Computed effects of sequence changes in an antibody Fv against a SET domain-containing protein

The target was a SET domain-containing protein, and the sequence used may be one domain of a longer chain. SET domains are best known as the catalytic domains of many lysine methyltransferases.

Target sequence: MSAMKTFYPSKKIYLSKSKIKNAGRGVFASKDIKKNEVIEICPVIEVPMDDLSNLKESILVKYYFSFEDNKDLLVIALGFGALYNHSYKPNATYKKISKDKVIEFGAIKDINKDEEITVNYNSGDPDDKSQLWKDIPPFKEQTTE

The binder was an antibody Fv, made of a heavy and a light variable domain. Residues are numbered sequentially along each chain as shown, not by an antibody numbering scheme.

Starting heavy and light chains: VH: QVQLQESGPGLVAPSQSLSITCTVSGFSLTSFSVNWVRQPPGKGLEWLGMIWSNGLTDYNSALKSRLSISKDNSKSQVFLKMNSLHTDDTARYYCARRGIFQLDYWGQGTTVTVSS VL: DIVLTQSPASLSASVGETVTITCRASGNIKKYLAWYQQKQGKSPQLLVYYANRLDDGVPSRFSGSGSGTQYSLKINSLQPDDFGSYYCQHDHNTITFGGGTKLEIK

Folding the sequences together gives this model.
């Protein structure tokens, strides 16, 4: 019988009102996090191609990631993985690990306790200034008024 | 300061088992993954496997049947065990801390010679 | 598994010259590529990560570039301390190293 990997929720983060205007909730450090430290390892729900049209008609269209090993495979990250806000000056990044069906979030600089954790949704590249794709909102829980 | 230091047996006979300890300081094993890498004399680097901060392991697929990686978080120690040694397992063995993009800190390595 | 092929396997150059070492991946590794320097008798030391980001304290005469399957490390104005071996390494789903490039004084 093959060994199964066990993943636990991160104790390094909490969800609260974002400090970014109109961003709704954001993910925050619950303690100091060092550069290169793992923040969260998020299991994913895979969206099969047969279900893609249902995803596009759901609010979930704003929360998916594409996996690079299968260009037609979309996923929804569990844990807080779908709730990090975008920044072009992020303090964190993410890496998709398709073999383990997870997304790994990690610090790219020191993050102080209670600081909001942000990523660049241009494939996690912290320096990519490209405009985000139409379906990838910068703030996952965008608020208005 | 981040430091890693390997301690191993030096000389081991073929068919026996290898055990190496990596002792770390300046960071917590519950916050970072640690990787094992070896280098045969005059040859390149070979990734052996890693232990994640939560204790899960991944191994080089070619060596998986002979490798076991474990750790003791409270002692700040990571352990490598390799069974059924061959003379071509002679190498310098390193432990290294993993960041999200890279292996950012390395130990000095320990040389293990597999010989009759 | 992704295979990294480094070129050249060895290289002779003089102090002051500029050299380029290449690393080709057998599949797209999404810039998850690092470069390490190893001086004789010493542990590898990180130079570059995420294809083009210099590690803290690494001289600016080192630079990395590339995307997809093609990556390069460039060393401008070689210094005596730069001679040794260089390895690329990817960390995308799996971890592997290139075969290495030995840089020797001419």
């Amino acid at each position: 019988m093959s060994a199964m990997k066990t993943f636990y929720p991160s104790k390094k983060i909490y969800l609260s009102k974002s400090k970014i205007k109109n961003a709704g909730r954001g993910v925050f450090a619950s303690k100091d996090i060092k550069k290169n430290e793992v923040i969260e390892i998020c299991p994913v729900i895979e969206v099969p191609m047969d279900d893609l049209s249902n995803l596009k008609e759901s609010i979930l269209v704003k929360y998916y990631f594409s996996f690079e090993d299968n260009k037609d495979l979309l996923v929804i990250a569990l844990g807080f993985g779908a709730l990090y806000n975008h920044s072009y000056k992020p303090n964190a990044t993410y890496k998709k690990i398709s073999k383990d069906k997870v997304i790994e979030f990690g610090a790219i600089k020191d993050i102080n306790k209670d600081e909001e954790i942000t990523v660049n949704y241009n494939s996690g590249d912290p320096d990519d200034k490209s405009q985000l794709w139409k379906d990838i909102p910068p703030f996952k829980e965008q608020t208005t008024e | 300061q981040v430091q890693l230091q390997e301690s191993g047996p030096g000389l081991v006979a073929p068919s026996q088992s290898l055990s190496i300890t990596c002792t770390v300081s300046g960071f917590s094993l519950t916050s970072f993954s640690v990787n094992w890498v070896r280098q045969p004399p005059g040859k390149g680097l070979e990734w052996l496997g890693m232990i994640w901060s939560n204790g899960l392991t991944d191994y080089n697929s070619a060596l998986k049947s002979r490798l076991s990686i474990s750790k003791d978080n409270s002692k700040s120690q990571v352990f490598l065990k390799m069974n059924s040694l061959h003379t071509d397992d002679t190498a310098r063995y390193y432990c290294a801390r993993r960041g999200i993009f890279q292996l950012d800190y390395w130990g000095q390595g320990t040389t293990v010679t597999v010989s009759s | 598994d992704i295979v990294l092929t480094q070129s050249p396997a060895s290289l002779s150059a003089s102090v002051g010259e500029t050299v380029t070492i290449t690393c080709r991946a057998s599949g797209n590794i999404k810039k998850y590529l690092a470069w390490y320097q190893q001086k004789q008798g010493k542990s590898p030391q990180l130079l570059v990560y995420y294809a083009n980001r210099l590690d803290d304290g690494v001289p600016s005469r080192f630079s990395g570039s590339g995307s997809g399957t093609q990556y390069s490390l460039k060393i401008n104005s070689l210094q005596p301390d730069d001679f040794g071996s260089y390895y690329c390494q990817h960390d995308h789903n799996t971890i592997t190293f290139g075969g290495g490039t030995k840089l020797e004084i001419k």

The site on the target combined strands (Ile41, Thr93 to Ile97, Val102 and Glu104 to Gly106) with loops (Lys5 to Phe7, Lys12, Lys35 to Val38, Glu68, Asp69, Ile108 and Ser123 to Asp127) and a short helical stretch, Ser98 to Asp100. It was rich in charge, with lysines and acidic residues interspersed among a few hydrophobic side chains. In the starting model, heavy Ile100 lay against the central strands, heavy Asp58 and Arg98 formed salt bridges with target Lys5 and Lys99 and with target Glu104, and light Asp91 paired with target Lys95. All structures and binding effects reported here are computed estimates, and none has been tested by experiment.

The first variant carried heavy Ile100His/light Lys30Arg/light Tyr50Glu, changes in CDR-H3, CDR-L1 and CDR-L2. Together they are predicted to weaken binding greatly, and the template was kept. In the template, heavy Ile100 packed against target Thr93, Tyr94, Lys95 and Glu104 and hydrogen-bonded through its backbone to Lys95. Light Lys30 lay against target Glu68, and light Tyr50 against Asp125 and Pro126. The variant's model did not place the binder reliably, so its new contacts cannot be read. One plausible contributor is that glutamate at light 50 would bring negative charge towards an acidic part of the target, but the three changes were not separated.

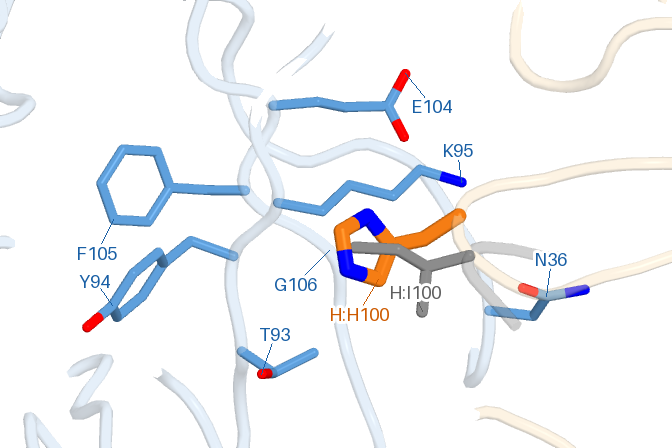
Close-up of heavy Ile100His, with the old side chain in gray, the new one in orange and target residues Asn36, Thr93, Tyr94, Lys95, Glu104, Phe105 and Gly106 in blue. These views use one predicted model apiece and draw its polar contacts as dashes; a bond that most other predictions lack is treated as absent in the text.

The next variant had a single change in CDR-L3, light Asp91Pro. It is a far poorer predicted binder, and the template stood. Light Asp91 had formed a salt bridge with target Lys95 and a hydrogen bond to it through its backbone; proline kept only a marginal contact with that lysine. Heavy Ile100 also shifted, gaining contact with target Asn36 and Gly106 but losing Thr93 and Tyr94. The likeliest reason is the loss of a negative charge facing a lysine.

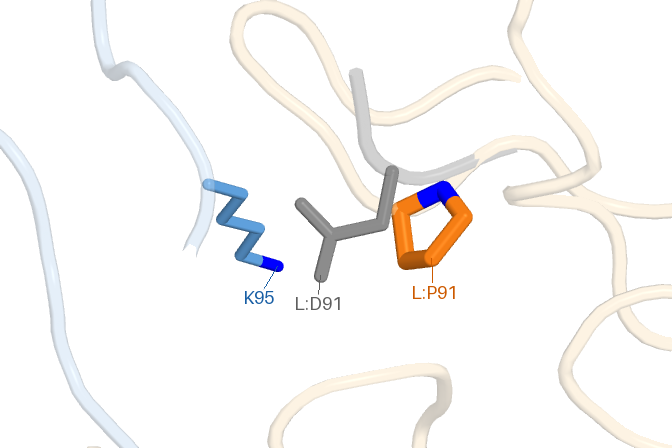
Close-up of light Asp91Pro, with target residue Lys95 drawn.

Heavy Phe32Arg altered CDR-H1 alone. This change, too, is predicted to weaken binding greatly, and it was not carried forward. In the template, the aromatic ring of heavy Phe32 packed against target Asn36 and Glu37. No dependable placement was obtained with arginine, so there are no new contacts to interpret. A long, charged side chain probably could not replace a compact aromatic one here, even with an acidic residue nearby.

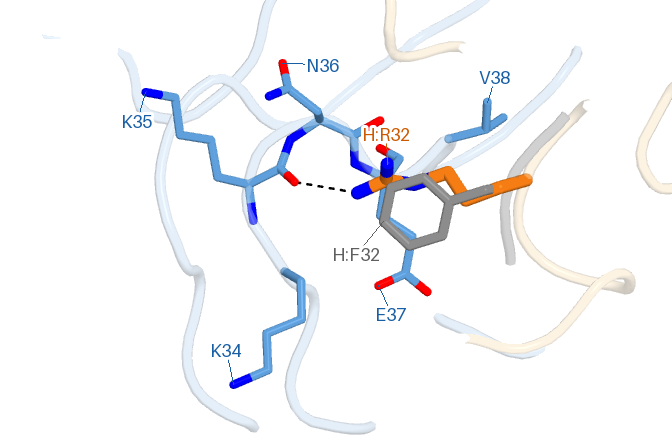
Close-up of heavy Phe32Arg, with target residues Lys34, Lys35, Asn36, Glu37 and Val38 drawn.

In CDR-H3, heavy Arg97Thr was examined by itself. It is expected to leave binding essentially unchanged, and the template was retained. Heavy Arg97 had only grazed target Lys35, and threonine made no steady contact. Elsewhere, light Lys30 gained a salt bridge with target Asp69, while light Asn93 lost its hydrogen bonds to the side chains of Asp69 and Ser98. The flat result fits a residue that had little contact to lose.

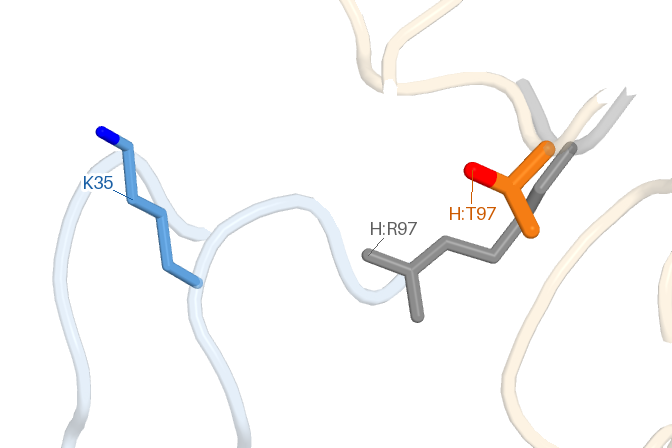
Close-up of heavy Arg97Thr, with target residue Lys35 drawn.

Heavy Ser31Asp was another single change in CDR-H1. It is predicted to strengthen binding, and it became part of the template. Serine had packed against target Glu37 and hydrogen-bonded to it. Aspartate still lay against Glu37, despite the like charge, but formed a salt bridge with target Lys12 and a backbone-to-backbone hydrogen bond with Val38. Heavy Trp52, Asn54 and Phe101 gained contacts with target Val102, Ile41 and Ile108, respectively, while heavy Asp58 lost its salt bridge with Lys5. The new attraction to Lys12 probably outweighed the repulsion from Glu37.

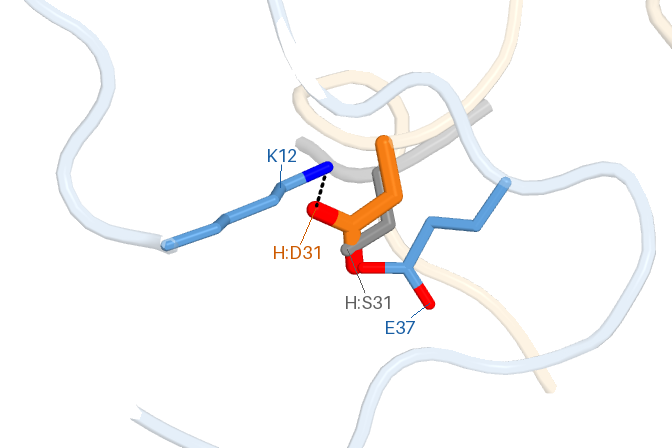
Close-up of heavy Ser31Asp, with target residues Lys12 and Glu37 drawn.

With Asp31 now in the template, a variant combined heavy Leu56Val/heavy Phe101Leu/heavy Asp104Val, one change in CDR-H2 and two in CDR-H3. It is a poorer predicted binder, and none of the changes was kept. Heavy Leu56 had packed on target Lys5 and Phe7; valine lay on Lys5 and Thr6 instead. Leucine at heavy 101 kept contact with Thr93 but not Ile108, and valine at heavy 104 lost the hydrogen bond that aspartate had made to Asn36. Heavy Asp58 regained its salt bridge with Lys5, which evidently did not compensate. Smaller or less polar side chains may have filled these places less well, though the result cannot be assigned to one of them.

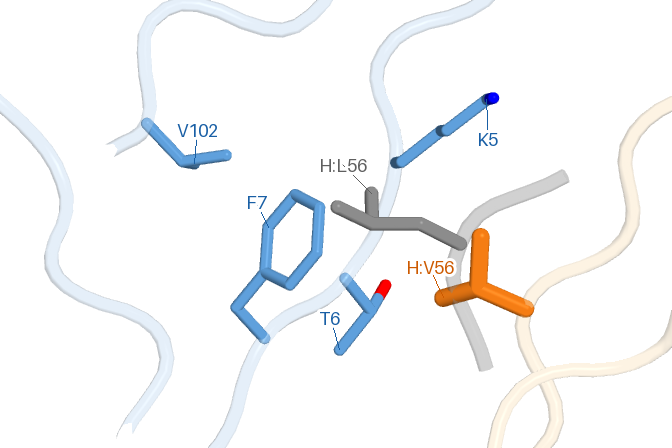
Close-up of heavy Leu56Val, with target residues Lys5, Thr6, Phe7 and Val102 drawn.

Position 104 of the heavy chain was then changed alone, as heavy Asp104Tyr. The change is expected to hurt binding severely, and the template was unaltered. Heavy Asp104, near the end of CDR-H3, had hydrogen-bonded to target Asn36. With tyrosine, the binder could not be positioned with any certainty, so the model shows no replacement contact. Tyrosine is much larger than aspartate, and its bulk may not have been accommodated.

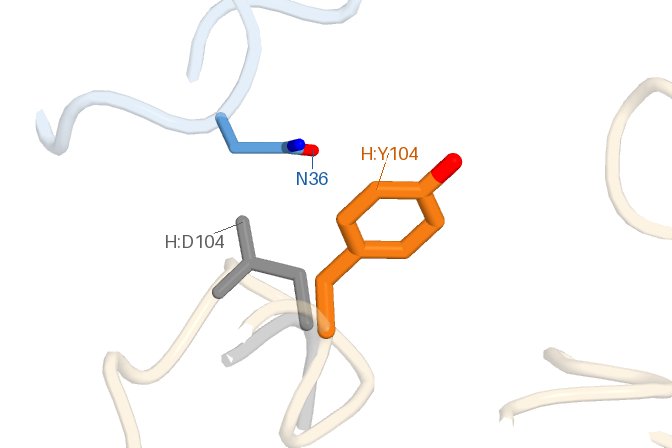
Close-up of heavy Asp104Tyr, with target residue Asn36 drawn.

The following variant joined heavy Asp31Asn/heavy Asp58Asn/heavy Gln102Tyr, in CDR-H1, CDR-H2 and CDR-H3. The combination is predicted to weaken binding, and the template was not replaced. Asparagine at heavy 31 lay against target Lys12 and hydrogen-bonded to it through its backbone, but the salt bridge was gone. At heavy 58, the salt bridge with Lys99 gave way to a hydrogen bond with Asp100. Tyrosine at heavy 102 packed on Asn36 and hydrogen-bonded to it through its backbone, where glutamine had formed a hydrogen bond. The whole binder also shifted on the target, and heavy Phe32 lost Asn36. Removing two negative charges that faced lysines is a reasonable explanation, but the variant does not isolate either loss from the change at 102.

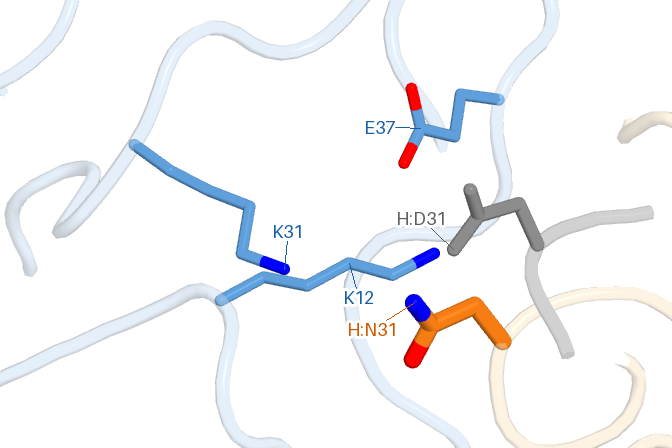
Close-up of heavy Asp31Asn in this combination, with target residues Lys12, Lys31 and Glu37 drawn.

Heavy Asp31Asn was next modelled without companions. On its own it is a poorer predicted binder than the template, which therefore kept aspartate. Asparagine still hydrogen-bonded to target Lys12 and packed on Glu37, but it had no salt bridge and no longer made the backbone contact with Val38. Heavy Trp52 lost target Ile97 and Val102, and heavy Asn54 lost Ile41. Since asparagine is close to aspartate in size, the missing charge is the most likely cause.

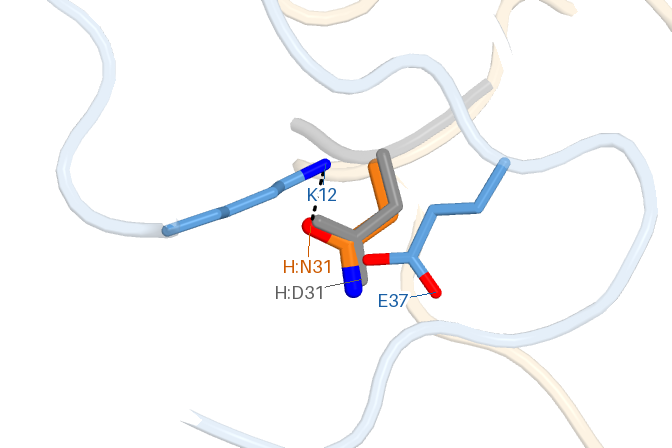
Close-up of heavy Asp31Asn as a single change, with target residues Lys12 and Glu37 drawn.

Heavy Asn54Ser, a single change in CDR-H2, came next. It is expected to hurt binding, and the template was left as it was. Heavy Asn54 had packed against target Ile41; the shorter serine reached only the edges of Thr6 and Tyr8. Contacts of heavy Trp52 with Val102 and of heavy Phe101 with Ile108 also disappeared, although heavy Asp58 regained its salt bridge with Lys5. Serine was probably too small to cover Ile41.

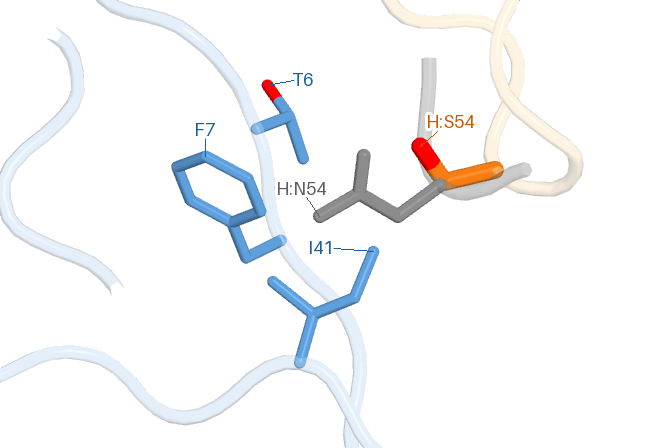
Close-up of heavy Asn54Ser, with target residues Thr6, Phe7 and Ile41 drawn.

A further variant brought together heavy Asn54Val/heavy Gly99Ala/light His92Tyr, in CDR-H2, CDR-H3 and CDR-L3. It is a better predicted binder, and all three changes entered the template. Valine at heavy 54 packed on both target Phe7 and Ile41, whereas asparagine had reached only Ile41. Alanine at heavy 99 packed on Asn36, which glycine had just met, and tyrosine at light 92 made slight contact with Glu68 and Asp69, where histidine had made none that lasted. Heavy Trp52 lost Val102, and heavy Gln102 lost its hydrogen bond to Asn36. A hydrophobic side chain beside Phe7 and Ile41 offers a sensible partial explanation, but the gain belongs to the set, not to any one change.

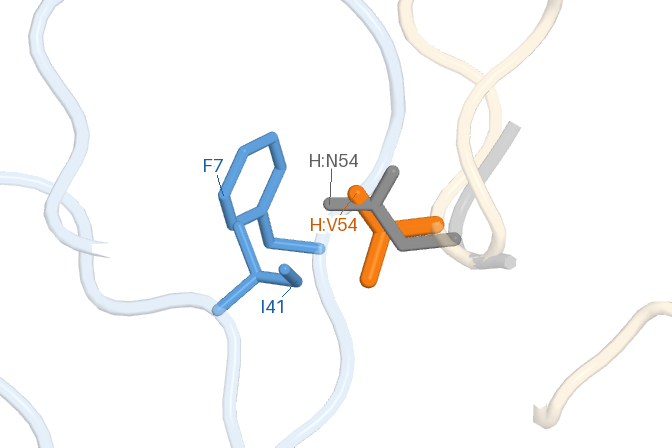
Close-up of heavy Asn54Val, with target residues Phe7 and Ile41 drawn.

Against this updated template, heavy Ser53Thr/heavy Phe101Tyr/light Ile95Thr changed CDR-H2, CDR-H3 and CDR-L3. No clear difference in binding is predicted, and the template was retained. Threonine at heavy 53 packed on target Val38, which serine had only skirted. Tyrosine at heavy 101 kept the packing on Thr93 and added a hydrogen bond to it. Light 95 had no steady contact with either residue. The similar shape of phenylalanine and tyrosine may explain why the interface was preserved, although opposing effects within the set cannot be excluded.

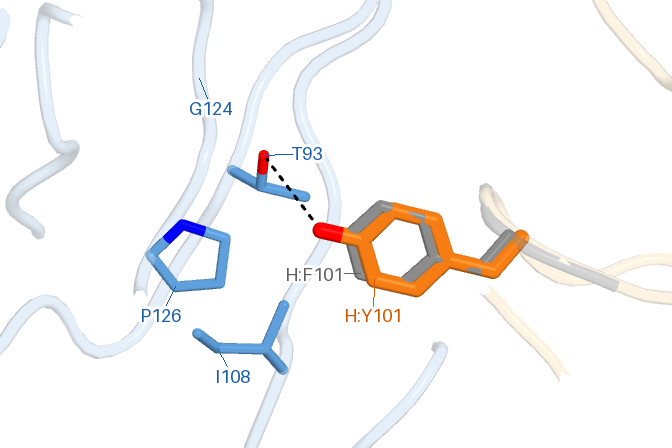
Close-up of heavy Phe101Tyr, with target residues Thr93, Ile108, Gly124 and Pro126 drawn.

The variant heavy Phe32Tyr/heavy Thr57Ile/heavy Gln102Arg spanned all three heavy-chain CDRs. It is predicted to weaken binding greatly, so the template did not change. Tyrosine at heavy 32 kept its packing on target Glu37 but lost Asn36. Isoleucine at heavy 57 gained a backbone hydrogen bond to Ser2, and arginine at heavy 102 both packed on and hydrogen-bonded to Asn36. Heavy Asp31 lost its backbone contact with Val38, heavy Trp52 lost Glu104, and heavy Leu56 lost Lys5. These exchanges do not explain so large a drop, and the variant does not show which change was responsible.

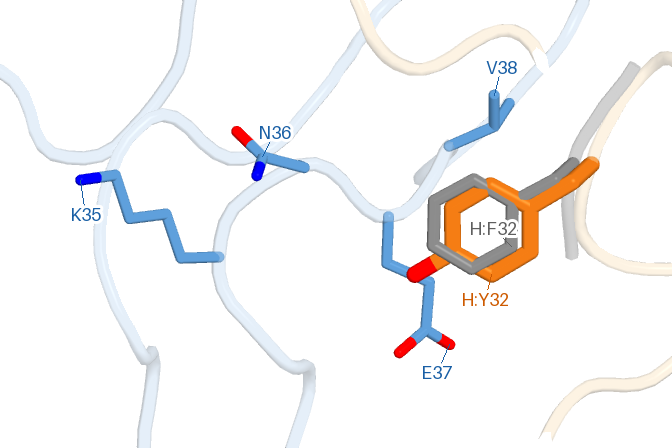
Close-up of heavy Phe32Tyr, with target residues Lys35, Asn36, Glu37 and Val38 drawn.

In CDR-L2, light Asn52Ser was tried alone. Binding is predicted to stay about the same, and the template was kept. Neither asparagine nor serine made steady contact with the target, which is consistent with the negligible effect.

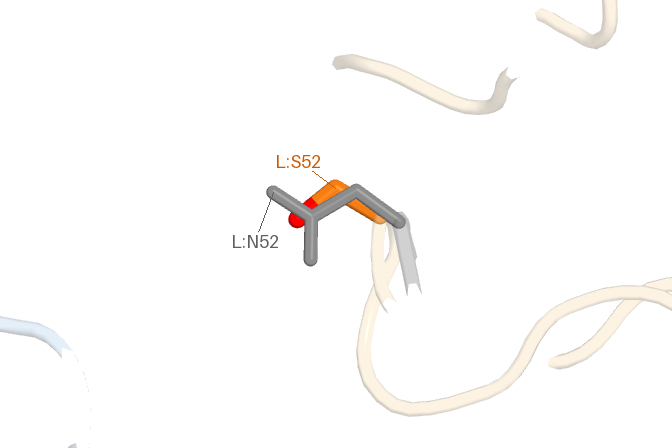
Close-up of light Asn52Ser, with no target residue close enough to be drawn.

Another variant combined heavy Phe32His/light Tyr50Arg/light Tyr92Lys, in CDR-H1, CDR-L2 and CDR-L3. It is a poorer predicted binder, and the template remained in place. Histidine at heavy 32 packed on target Asn36 and hydrogen-bonded to its backbone, but lost Glu37. Arginine at light 50 only skimmed Asp125, Pro126 and Asp127, where tyrosine had packed on Asp125. Lysine at light 92 packed on Asp69 and made a backbone hydrogen bond to Lys95. Meanwhile, light Lys31 lost its salt bridge with Asp125, and light Tyr32 no longer packed on Lys95. Extra positive charge near Lys95 may have been unhelpful, but the changes were not tested apart.

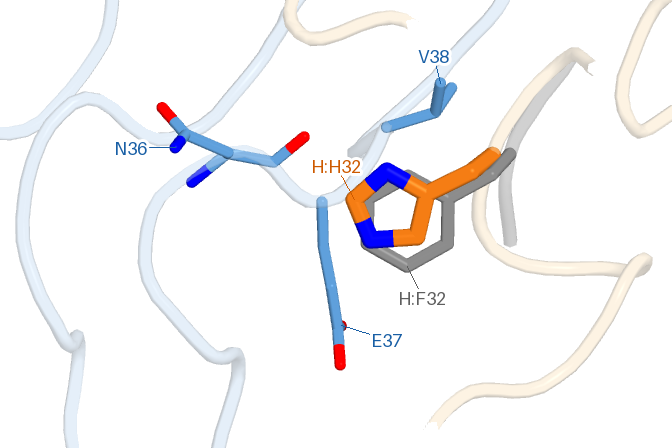
Close-up of heavy Phe32His, with target residues Asn36, Glu37 and Val38 drawn.

The best design overall therefore differed from the start by heavy Ser31Asp, heavy Asn54Val, heavy Gly99Ala and light His92Tyr. It is predicted to bind far better than the starting antibody, and its interface was modelled with confidence.

Final heavy and light chains: VH: QVQLQESGPGLVAPSQSLSITCTVSGFSLTDFSVNWVRQPPGKGLEWLGMIWSVGLTDYNSALKSRLSISKDNSKSQVFLKMNSLHTDDTARYYCARRAIFQLDYWGQGTTVTVSS VL: DIVLTQSPASLSASVGETVTITCRASGNIKKYLAWYQQKQGKSPQLLVYYANRLDDGVPSRFSGSGSGTQYSLKINSLQPDDFGSYYCQHDYNTITFGGGTKLEIK

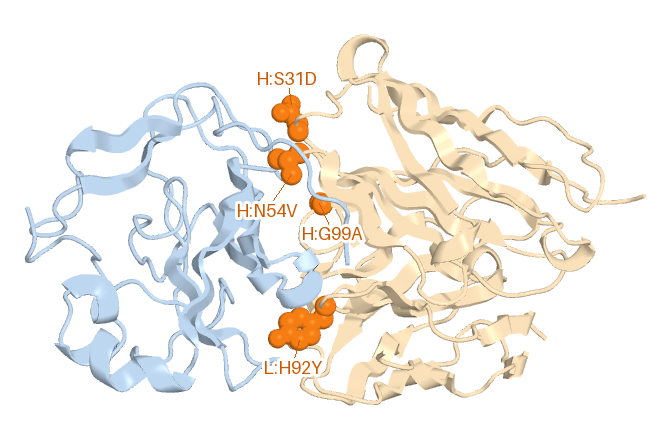
The whole final complex, with the target in pale blue, the binder in pale orange and the side chains that differ from the start as orange spheres.

Taken together, the predictions favor a binder that matches this target's charges and covers its small hydrophobic patches. The clearest lessons came from single changes. Heavy 31 favored aspartate, facing target Lys12, over both serine and asparagine. Light 91 needed its aspartate opposite Lys95, and proline was strongly disfavored. Heavy 104 favored aspartate near Asn36; tyrosine was severely disfavored, and valine appeared only in a weaker combination. At heavy 32, phenylalanine against Asn36 and Glu37 was preferred: arginine alone was very damaging, while tyrosine and histidine failed only in company. Heavy 54 called for more than serine, and valine, facing Phe7 and Ile41, was part of an improved set. Evidence elsewhere was less direct. Heavy Ile100 against the central strands, heavy Leu56 near Lys5 and Phe7, heavy Asp58 beside Lys99 and light Tyr50 near Asp125 were each best left alone, since replacements there appeared only in losing combinations. Heavy 101 seemed to accept tyrosine as well as phenylalanine. Heavy 97 and light 52 had little influence in the changes tried, so they offer room for adjustment. The main things to avoid are losing negative charge opposite Lys12 or Lys95, placing a bulky side chain at heavy 104, and putting arginine at heavy 32.